Client: The target is a DUF2622 domain-containing protein from Gammaproteobacteria, possibly one domain of it, and the binder is a nanobody.

Target sequence: MANYMVRVEIFKADSEEYADLHKALEALGLKRTVQGDNGVLRMPPGTYYGASSLGTYELREKVKTIAAPFSYPADPSVFVSESSDWSGWLRPA

Starting design: QLQLVESGGGLVQAGGSMRLSCAASRNVDYLIMGWHRQAPGKQRELVAKIVLSKIIYADSVKGRFTISRDNTKNTVYLQMNSLKVEDTAVYYCAAIVVSEAELYWGQGTQVTVSS

In silico complex, binder last:
């Protein structure tokens, strides 16, 4: 079990499509929020954080599979990085 | 485990019509369903899909194919009109169970368009 930061960019997406993508990625444990010292904070658009038992390669493939329906005609961009620590300057969720 | 059962394929003359069906083995809330196809010697490509709030078609089939869904039967349909020889392919049903983050494929059904 490790923590991951995941960045997803979908081709020609609007706010409704990003909302649907958010719900789909929550099924993988990837949230658009992190727990800060003073409350829950919102990640930048298309940016997710969460725990997974998958390695980086498998998690990337899962995220790509879920994001692909929201990204047409081009494939989504997906970047997965294992996180041991984080720091952010983020707005409240 | 989700099973997808396709039906409706076969032989049809160019200019004709055909309807494919794909039944999912259980009812699930967030199910993204669609059709892909693979012609001989080519890579599998998207044909049409229903994505939560939107329907998306490949450019090559827009205006000729219509995807629809019957939620009471957990079934998605592909109505194919004005068929061309280049539509000849194995057509696969695909579904993403969003709550599980899992992709499922059917076994495929052959569509052959003769001139």
């Amino acid at each position: 079990m490790a923590n991951y930061m995941v960045r997803v960019e979908i081709f020609k997406a609007d706010s409704e499509e990003y909302a649907d993508l958010h719900k789909a990625l929550e099924a993988l444990g990837l949230k658009r929020t992190v727990q800060g010292d003073n409350g829950v904070l919102r990640m930048p658009p298309g940016t997710y954080y969460g725990a997974s038992s998958l390695g980086t390669y498998e998690l990337r493939e899962k995220v790509k599979t879920i994001a692909a329906p929201f990204s047409y005609p081009a494939d989504p961009s997906v970047f997965v990085s294992e996180s041991s620590d984080w720091s952010g300057w983020l707005r409240p969720a | 485990q989700l099973q997808l059962v396709e039906s409706g394929g076969g032989l049809v003359q160019a200019g004709g019509s055909m309807r494919l069906s794909c039944a999912a083995s259980r009812n699930v809330d967030y199910l993204i369903m669609g059709w892909h196809r693979q012609a001989p010697g080519k890579q599998r490509e998207l044909v049409a899909k229903i994505v939560l709030s939107k329907i998306i078609y490949a450019d090559s089939v827009k205006g000729r194919f219509t995807i629809s869904r019957d939620n009471t039967k957990n079934t998605v349909y592909l109505q194919m009109n004005s068929l061309k020889v280049e539509d000849t392919a194995v057509y696969y049903c695909a579904a993403i169970v969003v709550s599980e983050a899992e992709l499922y494929w059917g076994q495929g059904t052959q569509v052959t368009v003769s001139s």

With residues numbered sequentially along each chain, how does this design sit?

Consultant: It lies against a mostly helical patch. All structures and outcomes here are computed rather than measured.

The target's Pro69 is surrounded by the binder's Ile32 from CDR1, Lys49 and Val51 from CDR2, and Ile96 from CDR3. CDR2 also meets an acidic stretch, where its Ser53 hydrogen-bonds to the target's Asp20 and its Lys54 forms salt bridges with Asp14 and Glu17. In CDR3, Val98 rests on the target's Ala24, Ala101 lies against Leu28 and Ile66, and Glu102 pairs with Lys62. The binder's framework Leu46 and CDR2 Ile56 touch Tyr72 in a target loop.

Client: What happens in the first trial, with K49M and I56M in CDR2?

Consultant: The pair ranks worse than the start, which remains the running best. The binder's Lys49 donates a hydrogen bond to the backbone of the target's Pro69, while Ile56 leans on the target's Tyr72. A methionine side chain cannot make that bond, which may be the cost, but the variant has no reliable placement and neither substitution is isolated.

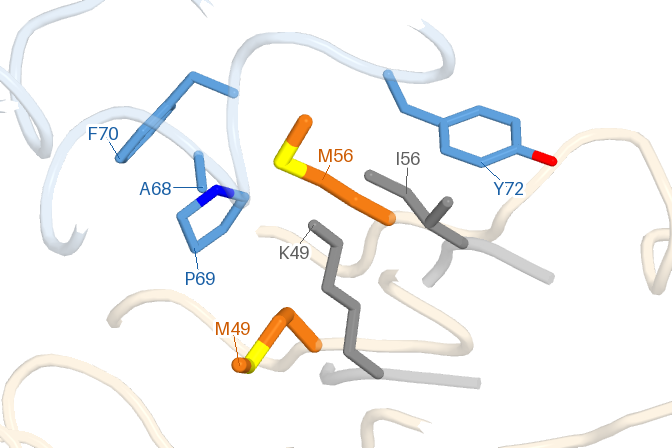
K49M and I56M near the target's Pro69 and Tyr72, with old side chains in gray, new ones in orange and target residues in blue. Throughout, dashed lines are the polar contacts of just the one model drawn; the discussion ignores those that don't recur across predictions.

Client: What about V51F in CDR2 with A101L in CDR3?

Consultant: That ranks far lower. The binder's Val51 fits against the target's Pro69 and Phe70, and Ala101 against Leu28 and Ile66. Both replacements are hydrophobic but larger, so crowding is plausible, although their new contacts cannot be read with confidence.

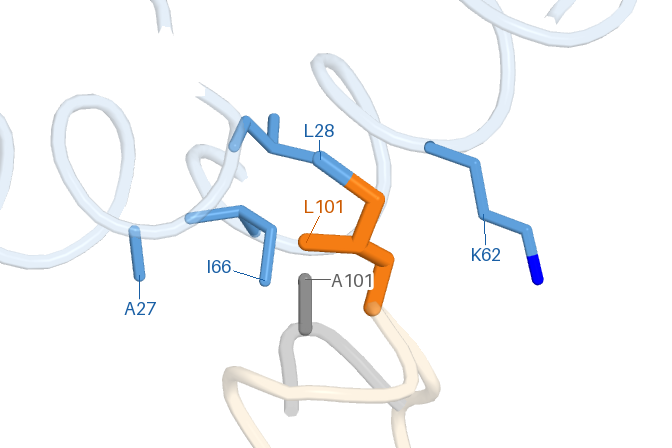
A101L beside the target's Ala27, Leu28, Lys62 and Ile66.

Client: And L52T in CDR2 with I96F in CDR3?

Consultant: This is computed to be unfavorable. The binder's Leu52 covers the target's Asp20 and Phe70, and Ile96 covers Thr65 and Pro69. Threonine offers less reach and phenylalanine needs more room, but the variant's position is too uncertain to show whether either matters.

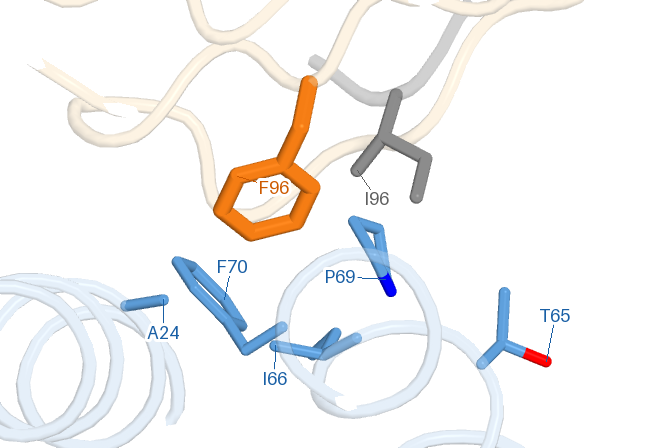
I96F near the target's Thr65, Ile66, Pro69 and Phe70.

Client: How do L52G and I96V fare at those same positions?

Consultant: They also rank worse. Glycine removes the side chain that meets the target's Asp20 and Phe70, and valine shortens the one at Thr65 and Pro69. Lost packing is a reasonable guess, with no dependable pose to confirm it.

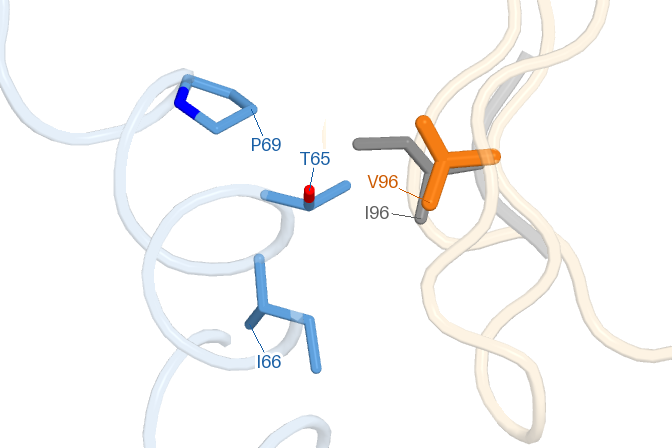
I96V beside the target's Thr65, Ile66 and Pro69.

Client: What comes of I32Y in CDR1 with I56T in CDR2?

Consultant: The variant ranks far higher and becomes the running best, so both substitutions carry forward. The binder's Tyr32 lies against the target's Pro69, as isoleucine does. Thr56 gives up the target's Tyr72 without finding a steady partner, and the binder's Ala101 loses its contact with Leu28. Aromatic rings often stack well on proline, which could explain the gain, but this trial cannot divide the credit.

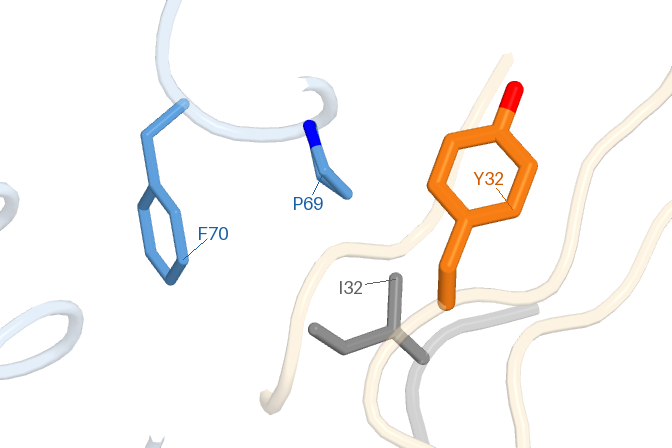
I32Y beside the target's Pro69 and Phe70.

Client: On that background, what do L52G and A101G do?

Consultant: They are expected to give a much weaker binder. In the running best, Leu52 contacts the target's Asp20, and Ala101 contacts Lys62 and Ile66. The glycines only graze those areas. Thinner packing or floppier loops could be responsible, at either position or both.

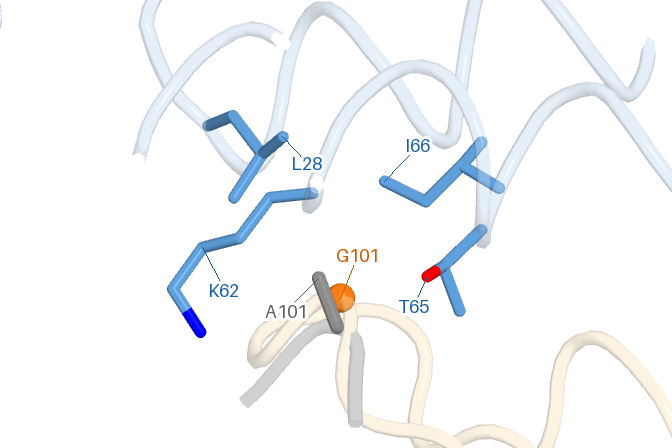
A101G near the target's Leu28, Lys62, Thr65 and Ile66.

Client: How about E102D alone, in CDR3?

Consultant: It ranks lower. Both acids form a salt bridge with the target's Lys62, so the contacts do not explain the difference. Aspartate is one carbon shorter and may hold the lysine with poorer geometry.

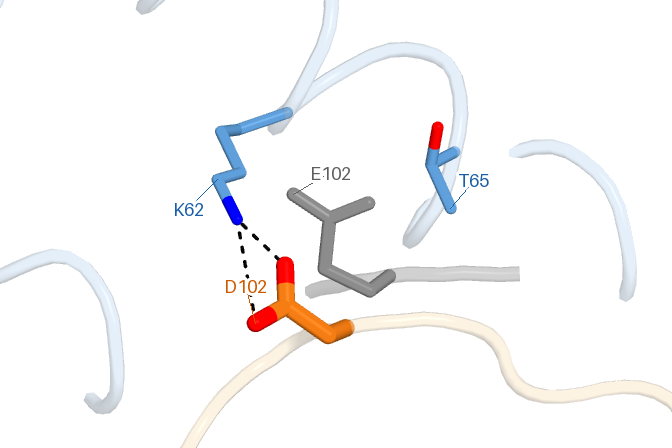
E102D beside the target's Lys62 and Thr65.

Client: What is the result of L31F in CDR1 with K54R in CDR2?

Consultant: The pair is computed to be strongly unfavorable. The binder's Leu31 touches the target's Ile66 and Phe70, whereas phenylalanine touches Ala24 and Phe70. Arginine keeps the positive charge, but the salt bridges move from the target's Asp14 and Glu17 to Glu16 and Asp20. The binder's Val51 also loses Pro69, while its Ala101 gains Leu28. The larger residues seem to disturb the fit, though their effects cannot be separated.

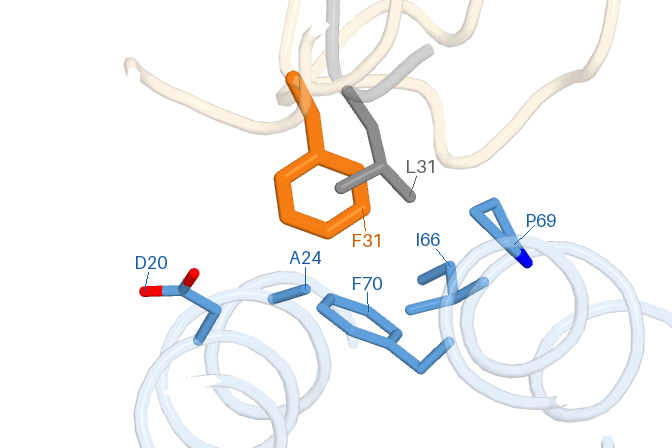
L31F among the target's Ala24, Ile66, Pro69 and Phe70.

Client: And L52R by itself?

Consultant: It ranks better and is carried into the new running best. Like leucine, the binder's Arg52 rests against the target's Asp20, and Val98 now regains contact with the target's Ala24. A long, positive side chain plausibly suits this acidic stretch, although no salt bridge is predicted for it.

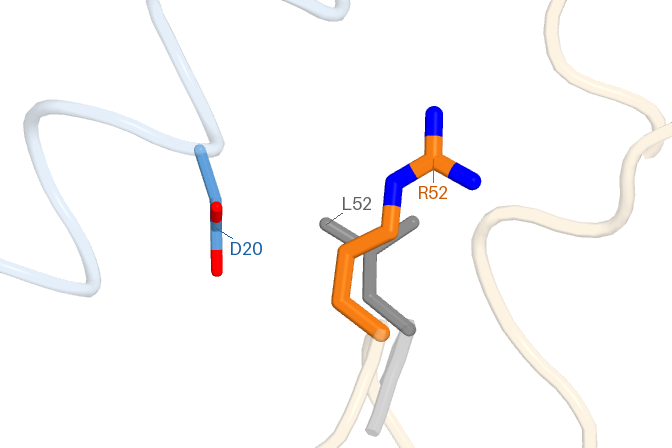
L52R beside the target's Asp20.

Client: What does E102D do with the binder's Arg52 in place?

Consultant: Here it ranks far worse. The salt bridge to the target's Lys62 again survives, leaving the size of the drop unexplained. Two backgrounds now favor glutamate, which suggests that its length matters even when the charge is unchanged.

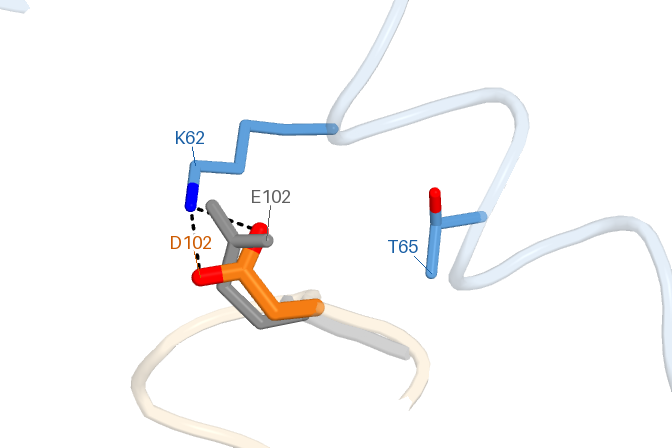
E102D with the target's Lys62 and Thr65.

Client: How does V51D in CDR2 compare?

Consultant: It is expected to be a much weaker binder, and it cannot be placed reliably. Valine supplies a nonpolar surface for the target's Pro69 and Phe70. Aspartate would probably have to shed water to sit there, and the target's nearby Glu17 and Asp20 could repel it.

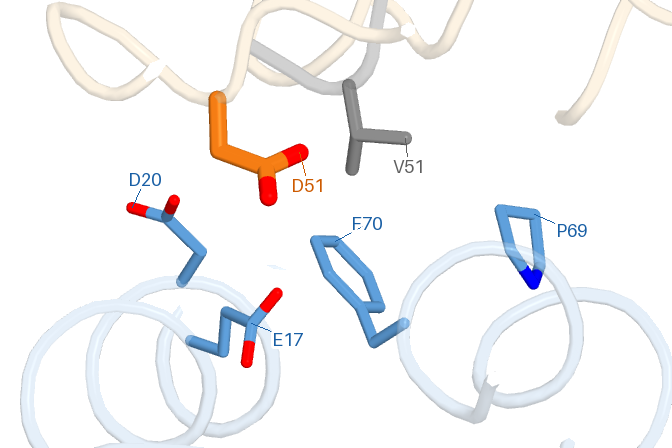
V51D near the target's Glu17, Asp20, Pro69 and Phe70.

Client: What about L31W in CDR1?

Consultant: That ranks far lower. The binder's Leu31 now touches the target's Ala24, Ile66 and Phe70. Tryptophan keeps these, adds Asp20 and Leu21, and hydrogen-bonds to the Ile66 backbone, so the contacts alone do not explain the result. The bulky ring may fit only with strain: touching more of the target need not improve a design.

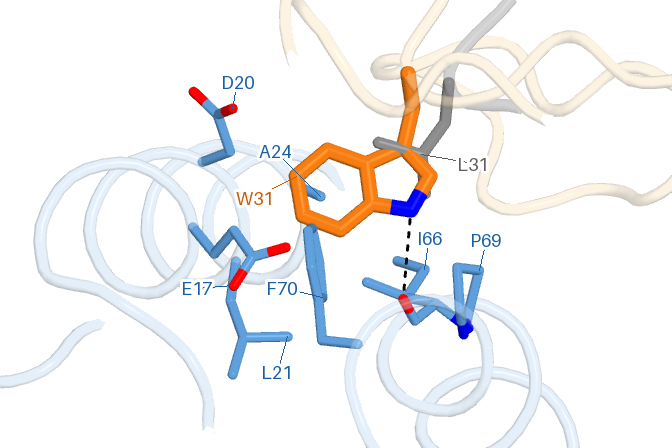
L31W among the target's Asp20, Leu21, Ala24, Ile66 and Phe70.

Client: And V98F in CDR3?

Consultant: The substitution is computed to be highly unfavorable. Valine sits on the target's Ala24, while phenylalanine meets Lys23 instead. The binder's Leu31 also loses Ala24, and its Glu100 loses a backbone hydrogen bond to the target's Lys62. The ring may be too large for valine's place and so unsettle its neighbors.

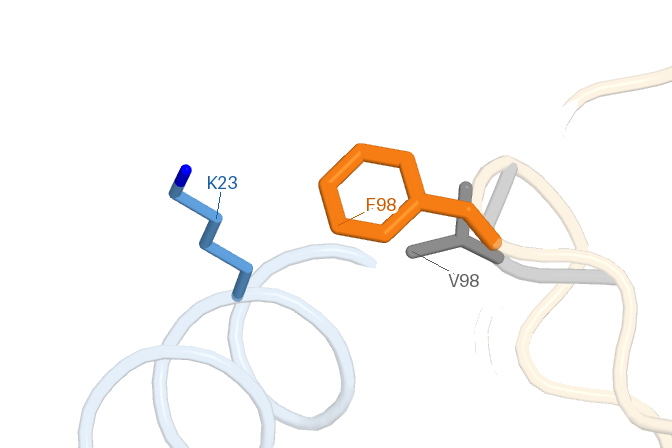
V98F beside the target's Lys23, with the old binder laid onto the new pose.

Client: What happens when I96F and A101W are combined in CDR3?

Consultant: The design ranks far worse, with no trustworthy arrangement on the target. In the running best, Ile96 meets the target's Thr65 and Pro69, and Ala101 nestles among Leu28, Lys62 and Ile66. Large aromatic groups could hold the loop off the helices, but neither can be blamed individually.

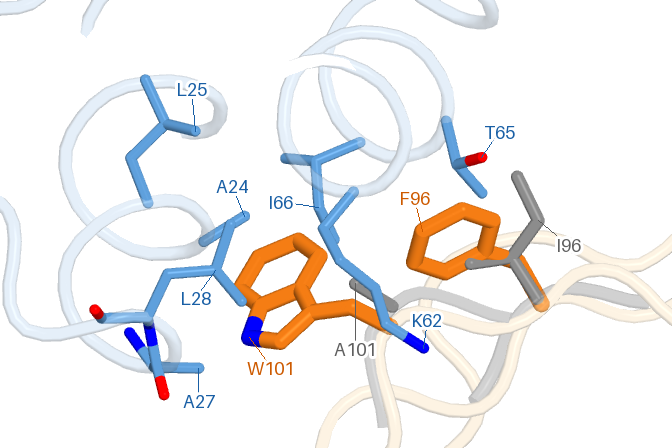
A101W and I96F near the target's Leu28, Lys62, Thr65 and Ile66, with the variant laid onto the earlier design's pose.

Client: How about K54Y in CDR2 with E100D in CDR3?

Consultant: A much weaker binder is expected. Tyrosine stays against the target's Glu17 but loses lysine's salt bridges to Asp14 and Glu17. The binder's Asp100 keeps the backbone hydrogen bond to the target's Lys62, while Val98 loses the target's Ala24. The missing charge pairing is a likely contributor, though E100D may share the cost.

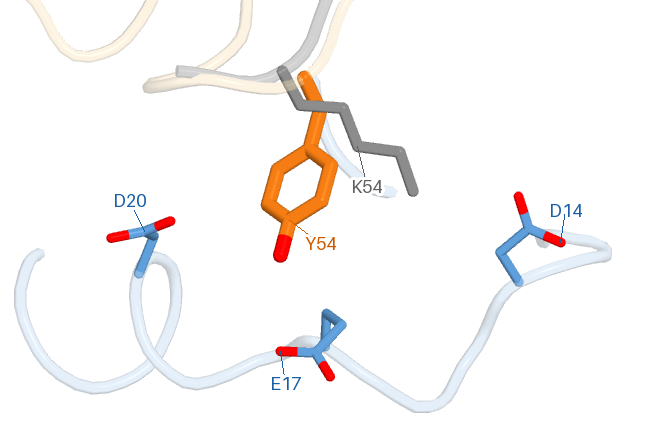
K54Y beside the target's Asp14, Glu17 and Asp20.

Client: What does V51M do?

Consultant: It ranks far lower. The pose shifts, and methionine contacts the target's Glu17, Asp20 and Phe70, giving up valine's hold on Pro69. The binder's Ile96 loses Thr65 and Pro69, and its Leu31 trades Ile66 for Asp20. Its Lys49 gains a salt bridge with Glu17, but its Arg52 approaches the like charge of the target's Lys23. Together with V51D, this suggests the site needs a side chain both compact and nonpolar.

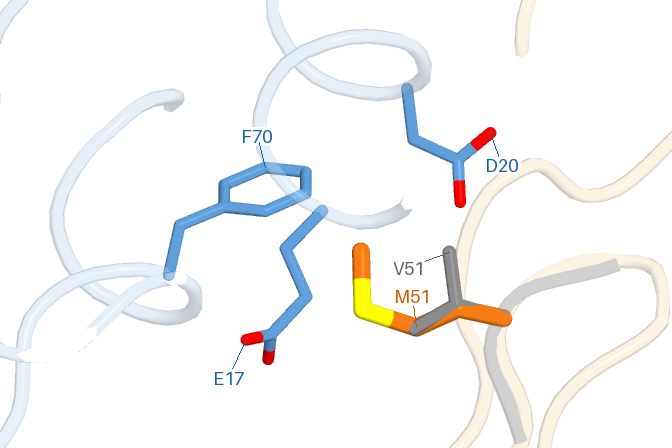
V51M near the target's Glu17, Asp20 and Phe70, with the old binder laid onto the new pose.

Client: And V98L with A101R in CDR3?

Consultant: These are computed to be strongly unfavorable. They enlarge the small residues facing the target's Ala24 and its Leu28, Lys62 and Ile66. Crowding, or repulsion between arginine and that lysine, is possible, but the new contacts are too uncertain to tell.

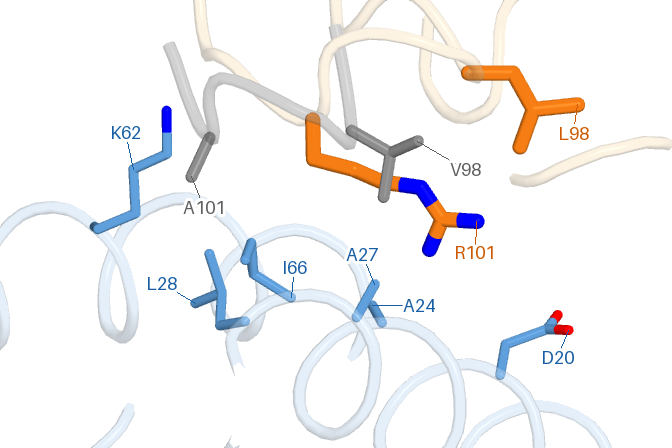
A101R and V98L near the target's Ala24, Leu28, Lys62 and Ile66.

Client: How does E100V in CDR3 turn out?

Consultant: It ranks worse. The hydrogen bond to the target's Lys62 comes from the binder's backbone and persists with valine, so the contacts offer no explanation. Glutamate may help through general attraction to that lysine or through the shape of the loop.

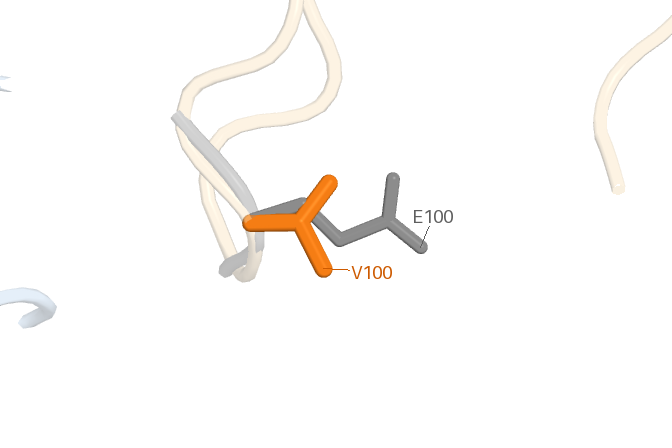
E100V, with no target residue close enough to be drawn.

Client: What about Y32V in CDR1 with S53N in CDR2?

Consultant: The pair ranks far lower. Valine still touches the target's Pro69, but without tyrosine's broad ring. The binder's Ser53 only brushes the target's Glu16 in the running best, and asparagine has no lasting contact. The binder's Leu31 also loses Ala24. This fits a preference for a ring against proline, though again the substitution is not isolated.

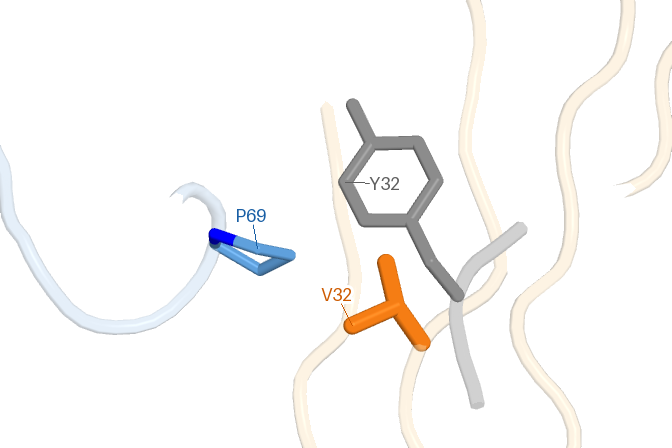
Y32V beside the target's Pro69.

Client: Which design is best overall?

Consultant: The one carrying I32Y, L52R and I56T. It ranks far better than the start, and its predicted interface is moderately confident.

Final design: QLQLVESGGGLVQAGGSMRLSCAASRNVDYLYMGWHRQAPGKQRELVAKIVRSKITYADSVKGRFTISRDNTKNTVYLQMNSLKVEDTAVYYCAAIVVSEAELYWGQGTQVTVSS

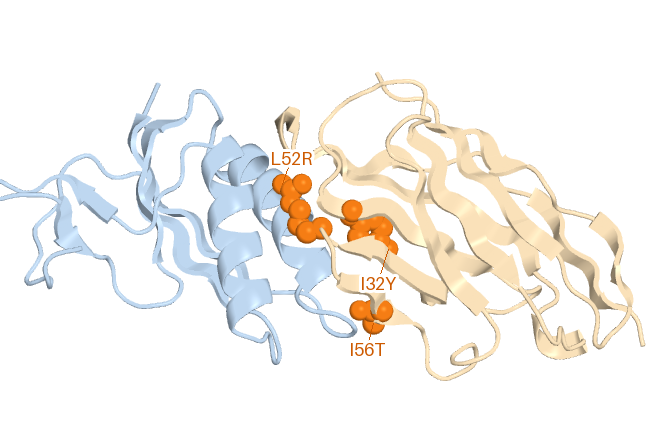
The whole final complex, with the target in pale blue, the binder in pale orange and the side chains of I32Y, L52R and I56T as orange spheres.

Client: What does this target want from a binder?

Consultant: The predictions favor closely fitted packing around the target's Ile66, Pro69 and Phe70, supplied by the binder's Leu31, Tyr32, Val51 and Ile96, with Lys49 bonding to the proline's backbone. Single substitutions support leucine over tryptophan at binder position 31, and compact, nonpolar valine at 51. They also support valine over phenylalanine at 98, facing the target's Ala24. The case for the binder's aromatic Tyr32, small Ala101, Lys49 and Ile96 rests on paired substitutions and is less certain.

Around that center, they favor complementary charges. The binder's Arg52 and Lys54 face the target's Asp20, Asp14 and Glu17, while the binder's Glu102 pairs with the target's Lys62. Glutamate is also preferred at binder position 100, although its contact is through the backbone.

The changes to avoid in the binder, on these predictions, are extra bulk at 31, 51 or 98, a negative charge at 51 and a shorter acid at 102. The paired trials also caution against enlarging Ala101, cutting contact residues down to glycine and replacing Lys54.